Biochemist: The only tyrosine in the exodeoxyribonuclease 7 small subunit from Dialister lies in a helical site facing an antibody Fv.

The target is: MMEKKFEDCMEELSSVVSQLQKEETPLEEMLVQYKKGTEAAMACLTILKETERDIHDISVEIEKLIQQGEETRDKRNNGK

The starting Fv is: VH: EVQLVESGGGLVQPGGSLRLSCAASGYTFSDYSMHWVRQAPGKGLEWVGYNSLYFSLKNYNEKFKGRFTISSDKSKNTAYLQMNSLRAEDTAVYYCSRIEFFGIFDYWGQGTLVTVSS VL: DIQMTQSPSSLSASVGDRVTITCRASQAITSFLAWYQQKPGKAPKLLIYSASTLQTGVPSRFSGSGSGTDFTLTISSLQPEDFATYYCQEAIYGTSTFGQGTKVEIK

The two are predicted to dock like this:
């Protein structure tokens, strides 16, 4: 049960990070993907905590998500 | 246009129970987790826990496990905080809050006061 | 779990003063740190995210710095509306943790 949930949220997080790396993605879709990635990252962290696993299992993906979130906020703030 | 409105606070005796509500609007409710944060009078902010509807997950501050339960009703766009076995130290303003960007509480309600006193 | 320790717990300052508040994490959190301002009777308001990025609409006199375990919020020239309590916050370890707060009062 928890292993399947972890696989599901990790797959979604990885998919979101991959999608956000495409330069042609419209701003509205980037915002939707970032929100989905945020929810997936929080779920992954929850499951890692509940199973007493090291958070570093997904730290690279989370850093990518956060960096891309900053870029998305910048584009929104610039009126795009 | 995201709005969060807490309600259900009030006076309750020690050992009693109370259910708080957080009515949400301006977004697709089931797509976002809802967090609860509390603040005792004159004290700092304390995270209570959250509920992810999308992933069917809940996580609590260990301090509250067993006494507090977070739930949601998608048909009413409402999150709930059920508090049982209340103690005087649970007296606080309770906020619901939503994250839009990872690690950041972007949206807050106005808070609802819970007073636990004889 | 992570502990977030703010310093000082309170300070008194005058309009125009430079104010510095620090936040220390018990474990490295890289740049996953936010700062909030809270005025009495109000919900917290986001000021800075990712340690150093200013939220839209926040005056440029606010700035943040740091990474890893040590972070700083600076108000370069304190204004009357800046008298408030400030909180740091992290969320990378599966639970959100706030610092205990720093109250900035008028001298």
């Amino acid at each position: 049960m928890m292993e399947k949930k972890f696989e599901d949220c990790m797959e979604e997080l990885s998919s979101v990070v991959s999608q956000l790396q495409k330069e042609e993605t419209p701003l509205e879709e980037m915002l939707v993907q970032y929100k989905k990635g945020t929810e997936a990252a929080m779920a992954c962290l929850t499951i890692l905590k509940e199973t007493e696993r090291d958070i570093h299992d997904i730290s690279v993906e989370i850093e990518k998500l956060i960096q891309q979130g900053e870029e998305t906020r910048d584009k929104r703030n610039n009126g795009k | 246009e995201v709005q969060l409105v807490e309600s259900g606070g009030g006076l309750v005796q020690p050992g009693g129970s109370l259910r708080l509500s957080c009515a949400a609007s301006g977004y697709t409710f089931s797509d976002y987790s809802m967090h609860w944060v509390r603040q005792a009078p004159g004290k700092g902010l304390e995270w209570v826990g959250y509920n992810s509807l999308y992933f069917s997950l809940k996580n609590y501050n260990e301090k509250f496990k067993g006494r507090f339960t977070i739930s949601s009703d998608k048909s009413k766009n409402t999150a709930y905080l059920q508090m049982n076995s209340l103690r005087a130290e649970d007296t606080a303003v309770y906020y619901c809050s939503r994250i839009e960007f990872f690690g950041i509480f972007d949206y807050w309600g106005q808070g609802t006061l819970v007073t636990v006193s004889s | 779990d992570i502990q977030m320790t703010q310093s000082p717990s309170s300070l008194s300052a005058s309009v125009g003063d430079r104010v510095t508040i620090t936040c220390r994490a018990s474990q490295a959190i890289t740049s996953f740190l936010a700062w909030y301002q809270q005025k009495p009777g109000k919900a917290p308001k986001l000021l800075i995210y990712s340690a150093s990025t200013l939220q839209t609409g926040v005056p440029s006199r606010f700035s943040g710095s740091g990474s890893g375990t040590d972070f700083t919020l600076t108000i370069s020239s304190l204004q009357p509306e800046d008298f408030a309590t400030y909180y740091c916050q992290e969320a990378i370890y599966g639970t959100s943790t706030f610092g205990q707060g720093t109250k900035v009062e008028i001298k």

How should I read the comparisons?

Structural biologist: Structures and outcomes alike are computed, so better and worse refer to predictions, with no affinity measured. Each design is compared with the parent, the best so far. Numbering is sequential along each chain. H: and L: mark the antibody's heavy and light chains, and target residues, such as that tyrosine, Tyr34, have no prefix.

Biochemist: What happens with H:Phe101 to Glu, H:Phe102 to Gly and L:Phe32 to Leu?

Structural biologist: The modelled interaction gets stronger, and this becomes the parent. In CDR-H3, H:Glu101 keeps the ring's contacts with Tyr34 and Arg73, adding Lys35 and a backbone hydrogen bond to Arg73. An acid plausibly suits those basic neighbours. H:Gly102 gives up broad hydrophobic contact but keeps its backbone bond to Thr38, while L:Leu32 retains Ile66 and reaches Glu70. No single substitution can take the credit.

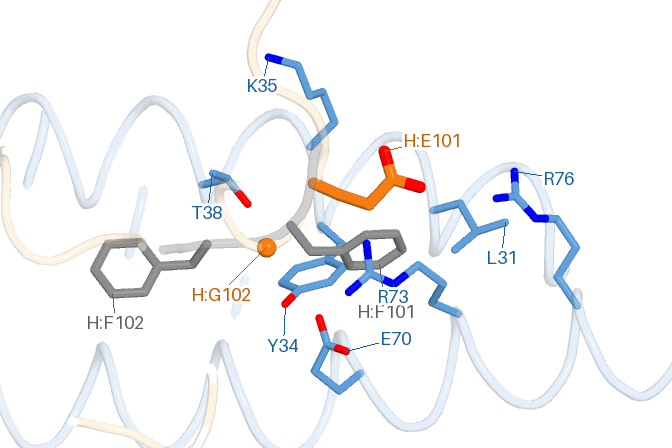
H:Phe101 to Glu and H:Phe102 to Gly near Tyr34, Thr38 and Arg73, with old side chains gray, new ones orange and target residues blue. The close-ups each come from a single predicted structure, whose polar contacts are dashed; the text follows the consensus of the predictions, so the two can differ.

Biochemist: And L:Tyr49 to Trp with L:Thr53 to Ser?

Structural biologist: Computed binding drops sharply, and the complex cannot be modelled reliably. In the parent, framework residue L:Tyr49 lies against Arg73 and hydrogen-bonds to Asp74 and Asn77, whereas L:Thr53 only grazes Asp74. Tryptophan's bulk and missing hydroxyl are the likelier cause.

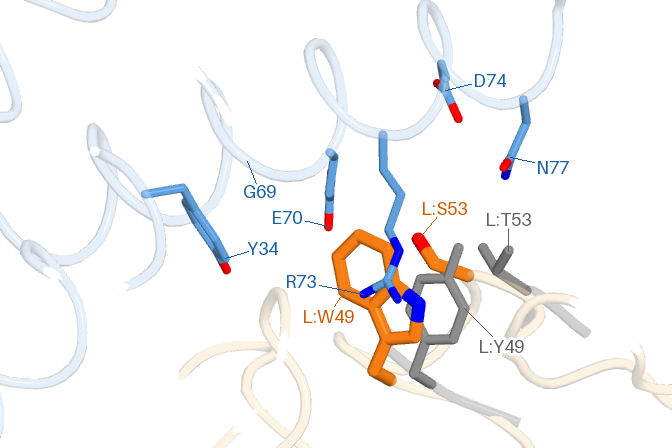
L:Tyr49 to Trp and L:Thr53 to Ser near Arg73, Asp74 and Asn77.

Biochemist: Suppose L:Tyr49 to Trp comes with H:Ile104 to Met and L:Tyr93 to Phe.

Structural biologist: That is a much poorer predicted binder. L:Trp49 touches Tyr34 and Arg73 without the tyrosine's hydrogen bonds, and H:Glu101 loses its backbone bond. Positions H:104 and L:93 make little contact before or after, so suspicion again falls on the tryptophan.

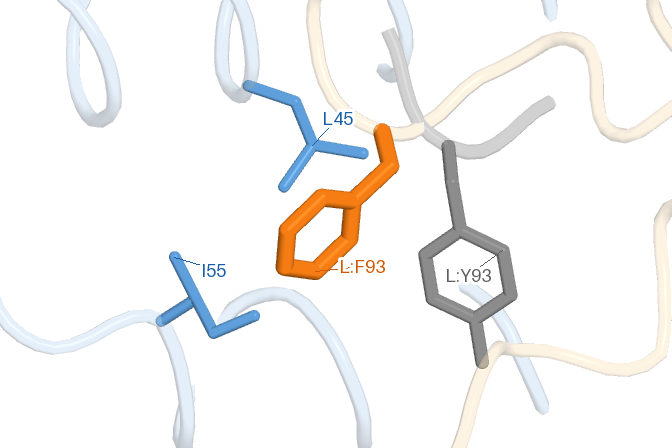
L:Tyr93 to Phe near Leu45 and Ile55.

Biochemist: What about H:Ile99 to Leu alone?

Structural biologist: Computed binding goes up, and the leucine is carried forward. At the base of CDR-H3, isoleucine brushes Lys35, Glu39 and Met42, and leucine just as lightly meets Thr38 and Glu39. These contacts don't explain the gain, though moving the side chain's branch may help the loop settle.

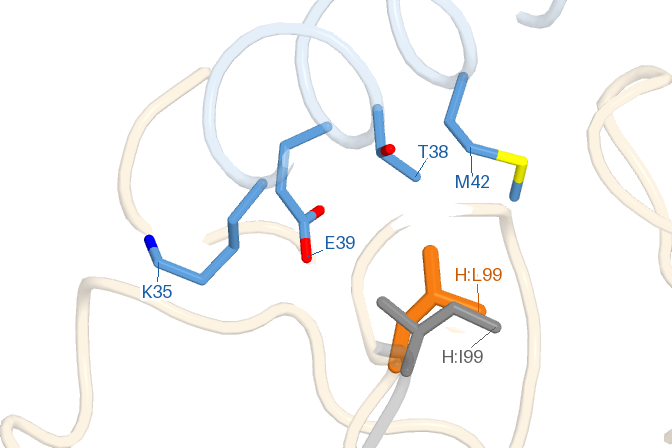
H:Ile99 to Leu near Lys35, Thr38, Glu39 and Met42.

Biochemist: Does L:Ala91 to Ile change anything?

Structural biologist: Predicted binding is about the same, so the parent stays. The larger CDR-L3 side chain reaches Met42, where alanine has no consistent contact, but L:Ile92 loses Thr38. The two may cancel.

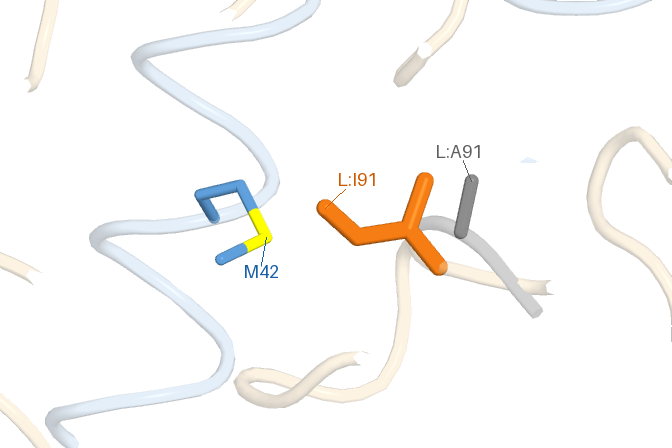
L:Ala91 to Ile beside Met42.

Biochemist: How does H:Phe55 to Trp fare?

Structural biologist: The modelled interaction holds level, and the phenylalanine stays. In CDR-H2 it covers Cys9, Glu39, Ala40 and Ala43. Tryptophan trades Glu39 for Asp8 and Glu12, while H:Tyr54 loses its contact with Glu12. This patch of small side chains seems to accept either ring.

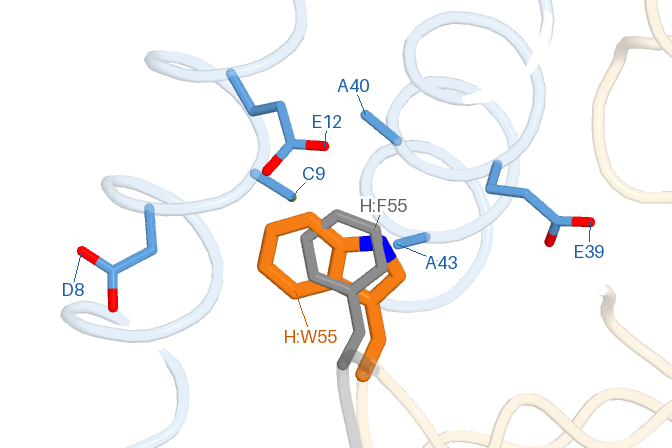
H:Phe55 to Trp near Asp8, Cys9, Glu12, Ala40 and Ala43.

Biochemist: And next door, H:Ser56 to Asp?

Structural biologist: Computed binding hardly moves, and the parent stands. Aspartate keeps the backbone bond to Lys5 and adds a salt bridge, but H:Leu57 loses that lysine and L:Ile92 loses Thr38. An ion pair may gain little once the cost of shedding water is paid.

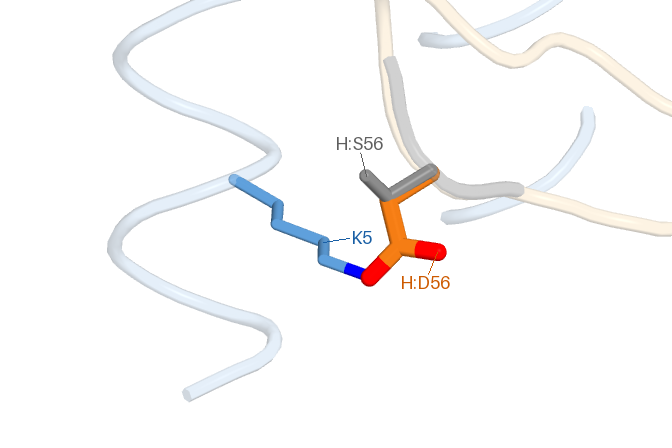
H:Ser56 to Asp beside Lys5.

Biochemist: Take H:Tyr32 to Trp, H:Leu99 to Asp and L:Tyr93 to Phe.

Structural biologist: The modelled interaction gets far weaker, with no dependable placement. In the parent, H:Tyr32 in CDR-H1 rests on Lys35 and L:Tyr93 on Ile55. Aspartate at H:99 would put negative charge near Glu39, a plausible but unseparated cause.

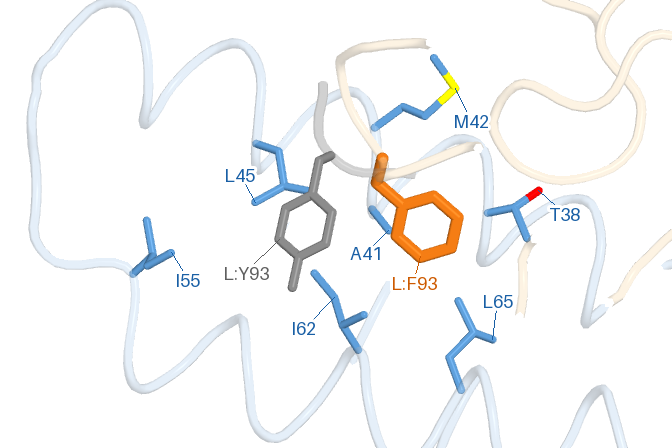
L:Tyr93 to Phe near Met42, Leu45, Ile55 and Ile62.

Biochemist: What of H:Glu101 to Phe and H:Gly102 to Phe, with L:Ile92 to Leu?

Structural biologist: It is a far poorer predicted binder. H:Phe101 keeps Tyr34 but loses Lys35 and the backbone bond to Arg73. H:Phe102 adds Tyr34, Ile66 and Gly69, and L:92 shifts from Thr38 to Met42. The extra hydrophobic contact apparently fails to compensate.

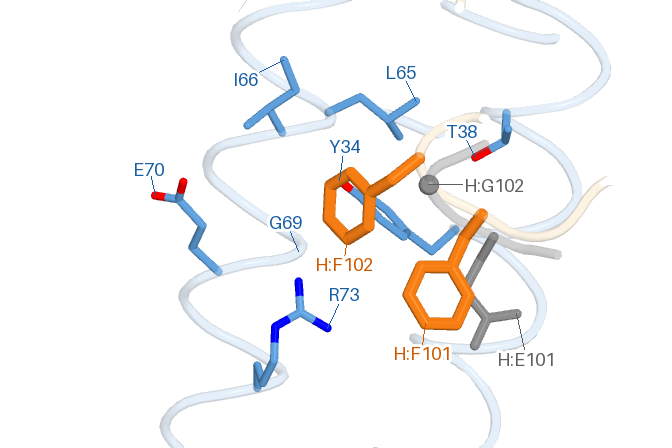
H:Glu101 to Phe and H:Gly102 to Phe near Tyr34, Thr38, Ile66 and Arg73.

Biochemist: Then H:Tyr50 to Leu, H:Asn59 to Tyr and H:Gly102 to Tyr?

Structural biologist: Computed binding falls steeply, leaving no trustworthy structure. The parent's H:Tyr50, in CDR-H2, leans on Met42 and hydrogen-bonds to Thr46, which H:Asn59 also touches. Leucine cannot make that bond, and the new rings may crowd Thr46 and Thr38.

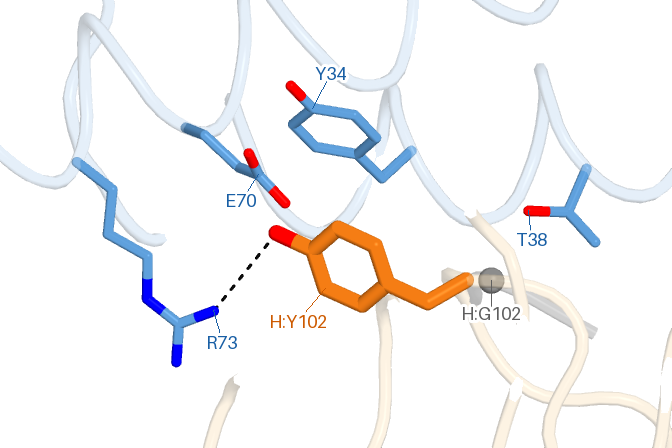
H:Gly102 to Tyr near Tyr34, Thr38, Glu70 and Arg73.

Biochemist: How about H:Tyr50 to Glu with H:Leu57 to Phe?

Structural biologist: Again the modelled interaction is much weaker and the placement uncertain. Glutamate would bring charge against nonpolar Met42, and phenylalanine may be too large where H:Leu57 fits against Lys5, Ala43 and Ile47.

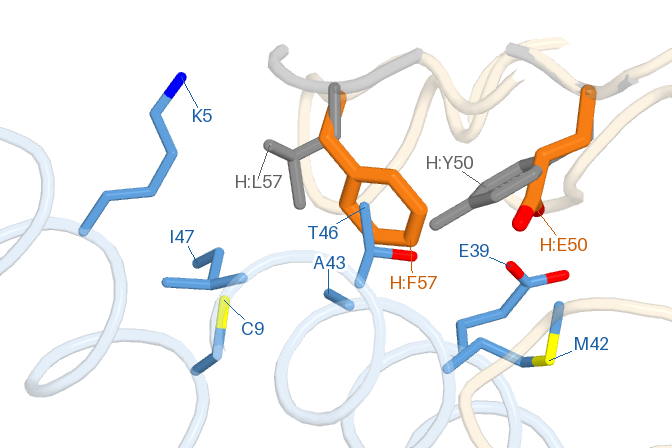
H:Tyr50 to Glu and H:Leu57 to Phe, laid onto the parent's pose, near Met42, Ala43, Thr46 and Ile47.

Biochemist: And H:Tyr50 to Ile by itself?

Structural biologist: This alone makes a much poorer predicted binder, with no reliable pose. Isoleucine is hydrophobic but lacks the ring and hydroxyl, which suggests that greasiness is not enough to bridge Met42 and Thr46.

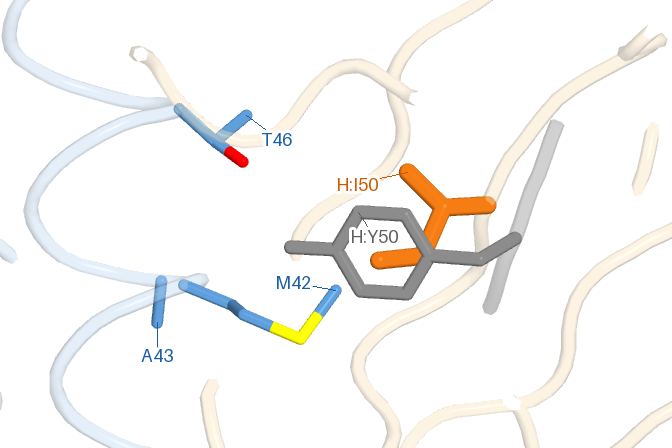
H:Tyr50 to Ile near Met42, Ala43 and Thr46.

Biochemist: What follows from H:Ser33 to Thr, H:Glu101 to Phe and H:Gly103 to Phe?

Structural biologist: Computed binding goes down a long way. H:Thr33 touches Glu39 but loses serine's hydrogen bonds to it. H:Phe101 keeps the backbone bond to Arg73 without offering a charge, and H:Gly102 switches its bond from Thr38 to Tyr34. Where glycine only skims Thr38, H:Phe103 also reaches Ala41, Met42, Ile62 and Leu65. The polar losses may outweigh that packing.

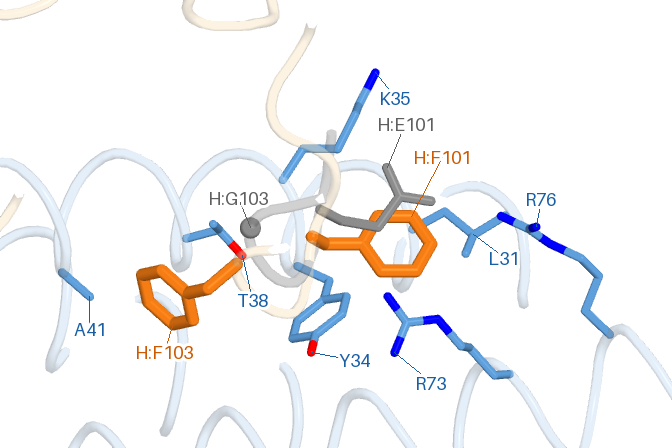
H:Glu101 to Phe and H:Gly103 to Phe near Tyr34, Lys35, Thr38 and Ala41.

Biochemist: Consider H:Tyr50 to Leu with L:Thr30 to Lys.

Structural biologist: The modelled interaction gets weaker. Leucine keeps Met42 but loses the Thr46 bond. In CDR-L1, L:Lys30 exchanges threonine's contact with Ile66 for a salt bridge to Glu63, which seems insufficient to make up for it.

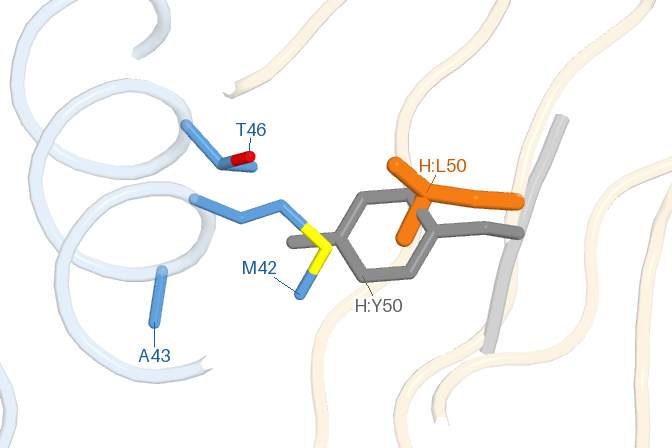
H:Tyr50 to Leu near Met42, Ala43 and Thr46.

Biochemist: And H:Phe55 to Leu, H:Leu57 to Val and H:Glu101 to Phe?

Structural biologist: Predicted binding is far poorer, and no convincing complex emerges. Smaller CDR-H2 side chains would probably cover less of the surface around Ala43, while H:101 loses its charge. Their effects can't be separated.

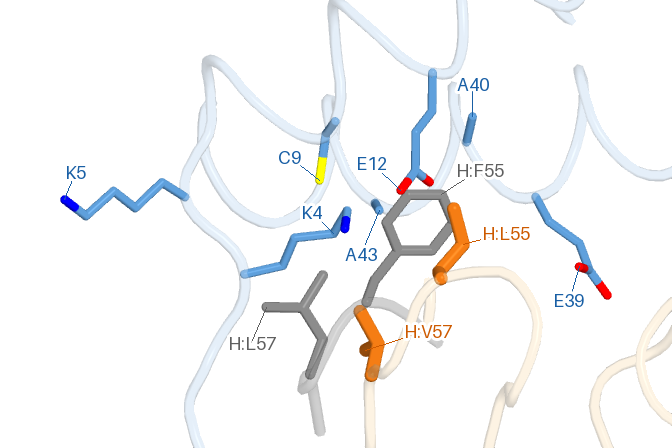
H:Phe55 to Leu and H:Leu57 to Val near Lys5, Cys9, Ala40 and Ala43.

Biochemist: What about H:Gly103 to Phe with L:Ile92 to Tyr?

Structural biologist: This is a better predicted binder and becomes the parent. H:Phe103 lies against Thr38, Ala41 and Ile66, while L:Tyr92 leaves Thr38 to touch Ile62 and hydrogen-bond to Ser59. H:Leu99 now meets Met42, and H:Glu101 forms a salt bridge with Arg73. Neither substitution is isolated, but the earlier loss with H:Phe103 may have come from its companions.

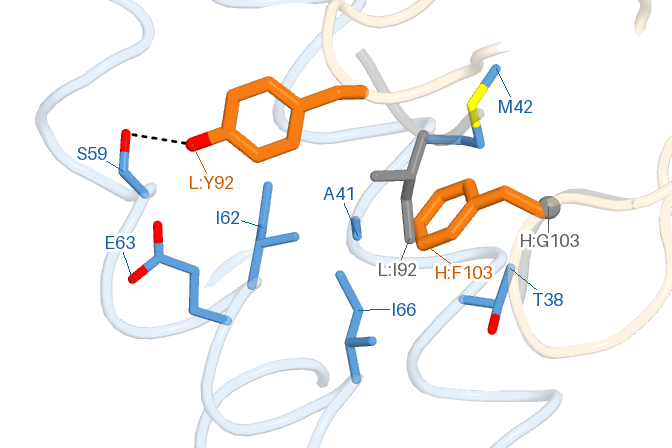
H:Gly103 to Phe and L:Ile92 to Tyr near Thr38, Ala41, Ser59, Ile62 and Ile66, with the old binder laid onto the new pose.

Biochemist: Which design is best overall?

Structural biologist: That one, carrying H:Leu99, H:Glu101, H:Gly102, H:Phe103, L:Leu32 and L:Tyr92. Its computed binding is far above the start's, though confidence in the interface is moderate.

Its sequence is: VH: EVQLVESGGGLVQPGGSLRLSCAASGYTFSDYSMHWVRQAPGKGLEWVGYNSLYFSLKNYNEKFKGRFTISSDKSKNTAYLQMNSLRAEDTAVYYCSRLEEGFIFDYWGQGTLVTVSS VL: DIQMTQSPSSLSASVGDRVTITCRASQAITSLLAWYQQKPGKAPKLLIYSASTLQTGVPSRFSGSGSGTDFTLTISSLQPEDFATYYCQEAYYGTSTFGQGTKVEIK

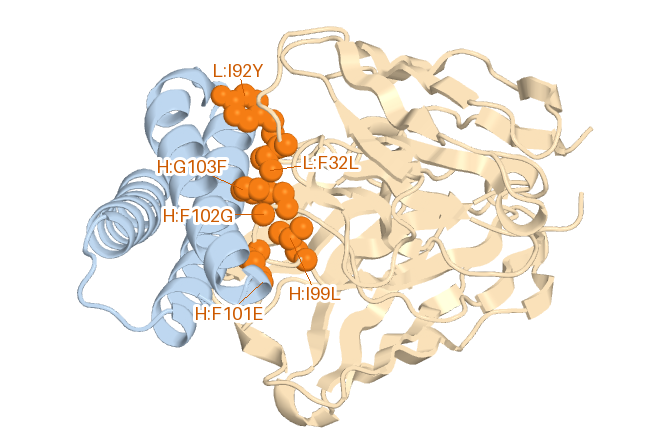
The whole final complex, with the target pale blue, the binder pale orange and side chains that differ from the start as orange spheres.

Biochemist: So what does this target want?

Structural biologist: The predictions favor aromatic and nonpolar packing along its helices, edged by hydrogen bonds. The clearest single-substitution evidence supports tyrosine at H:50, spanning Met42 and Thr46, and leucine at H:99. Around Ala43, the favored arrangement is a ring at H:55 and leucine at H:57.

From combined substitutions, and so less firmly, they favor H:Glu101 near Lys35 and Arg73, a small H:Gly102 at Thr38, H:Phe103 and L:Leu32 against Ile66, and L:Tyr92 by Ser59. They also support keeping the hydrogen-bonding H:Ser33 and L:Tyr49.

They argue against replacing H:Tyr50, returning rings to H:101 or H:102, or putting tryptophan at L:49 or an acid at H:99. An added salt bridge or hydrophobic contact does not by itself promise stronger predicted binding.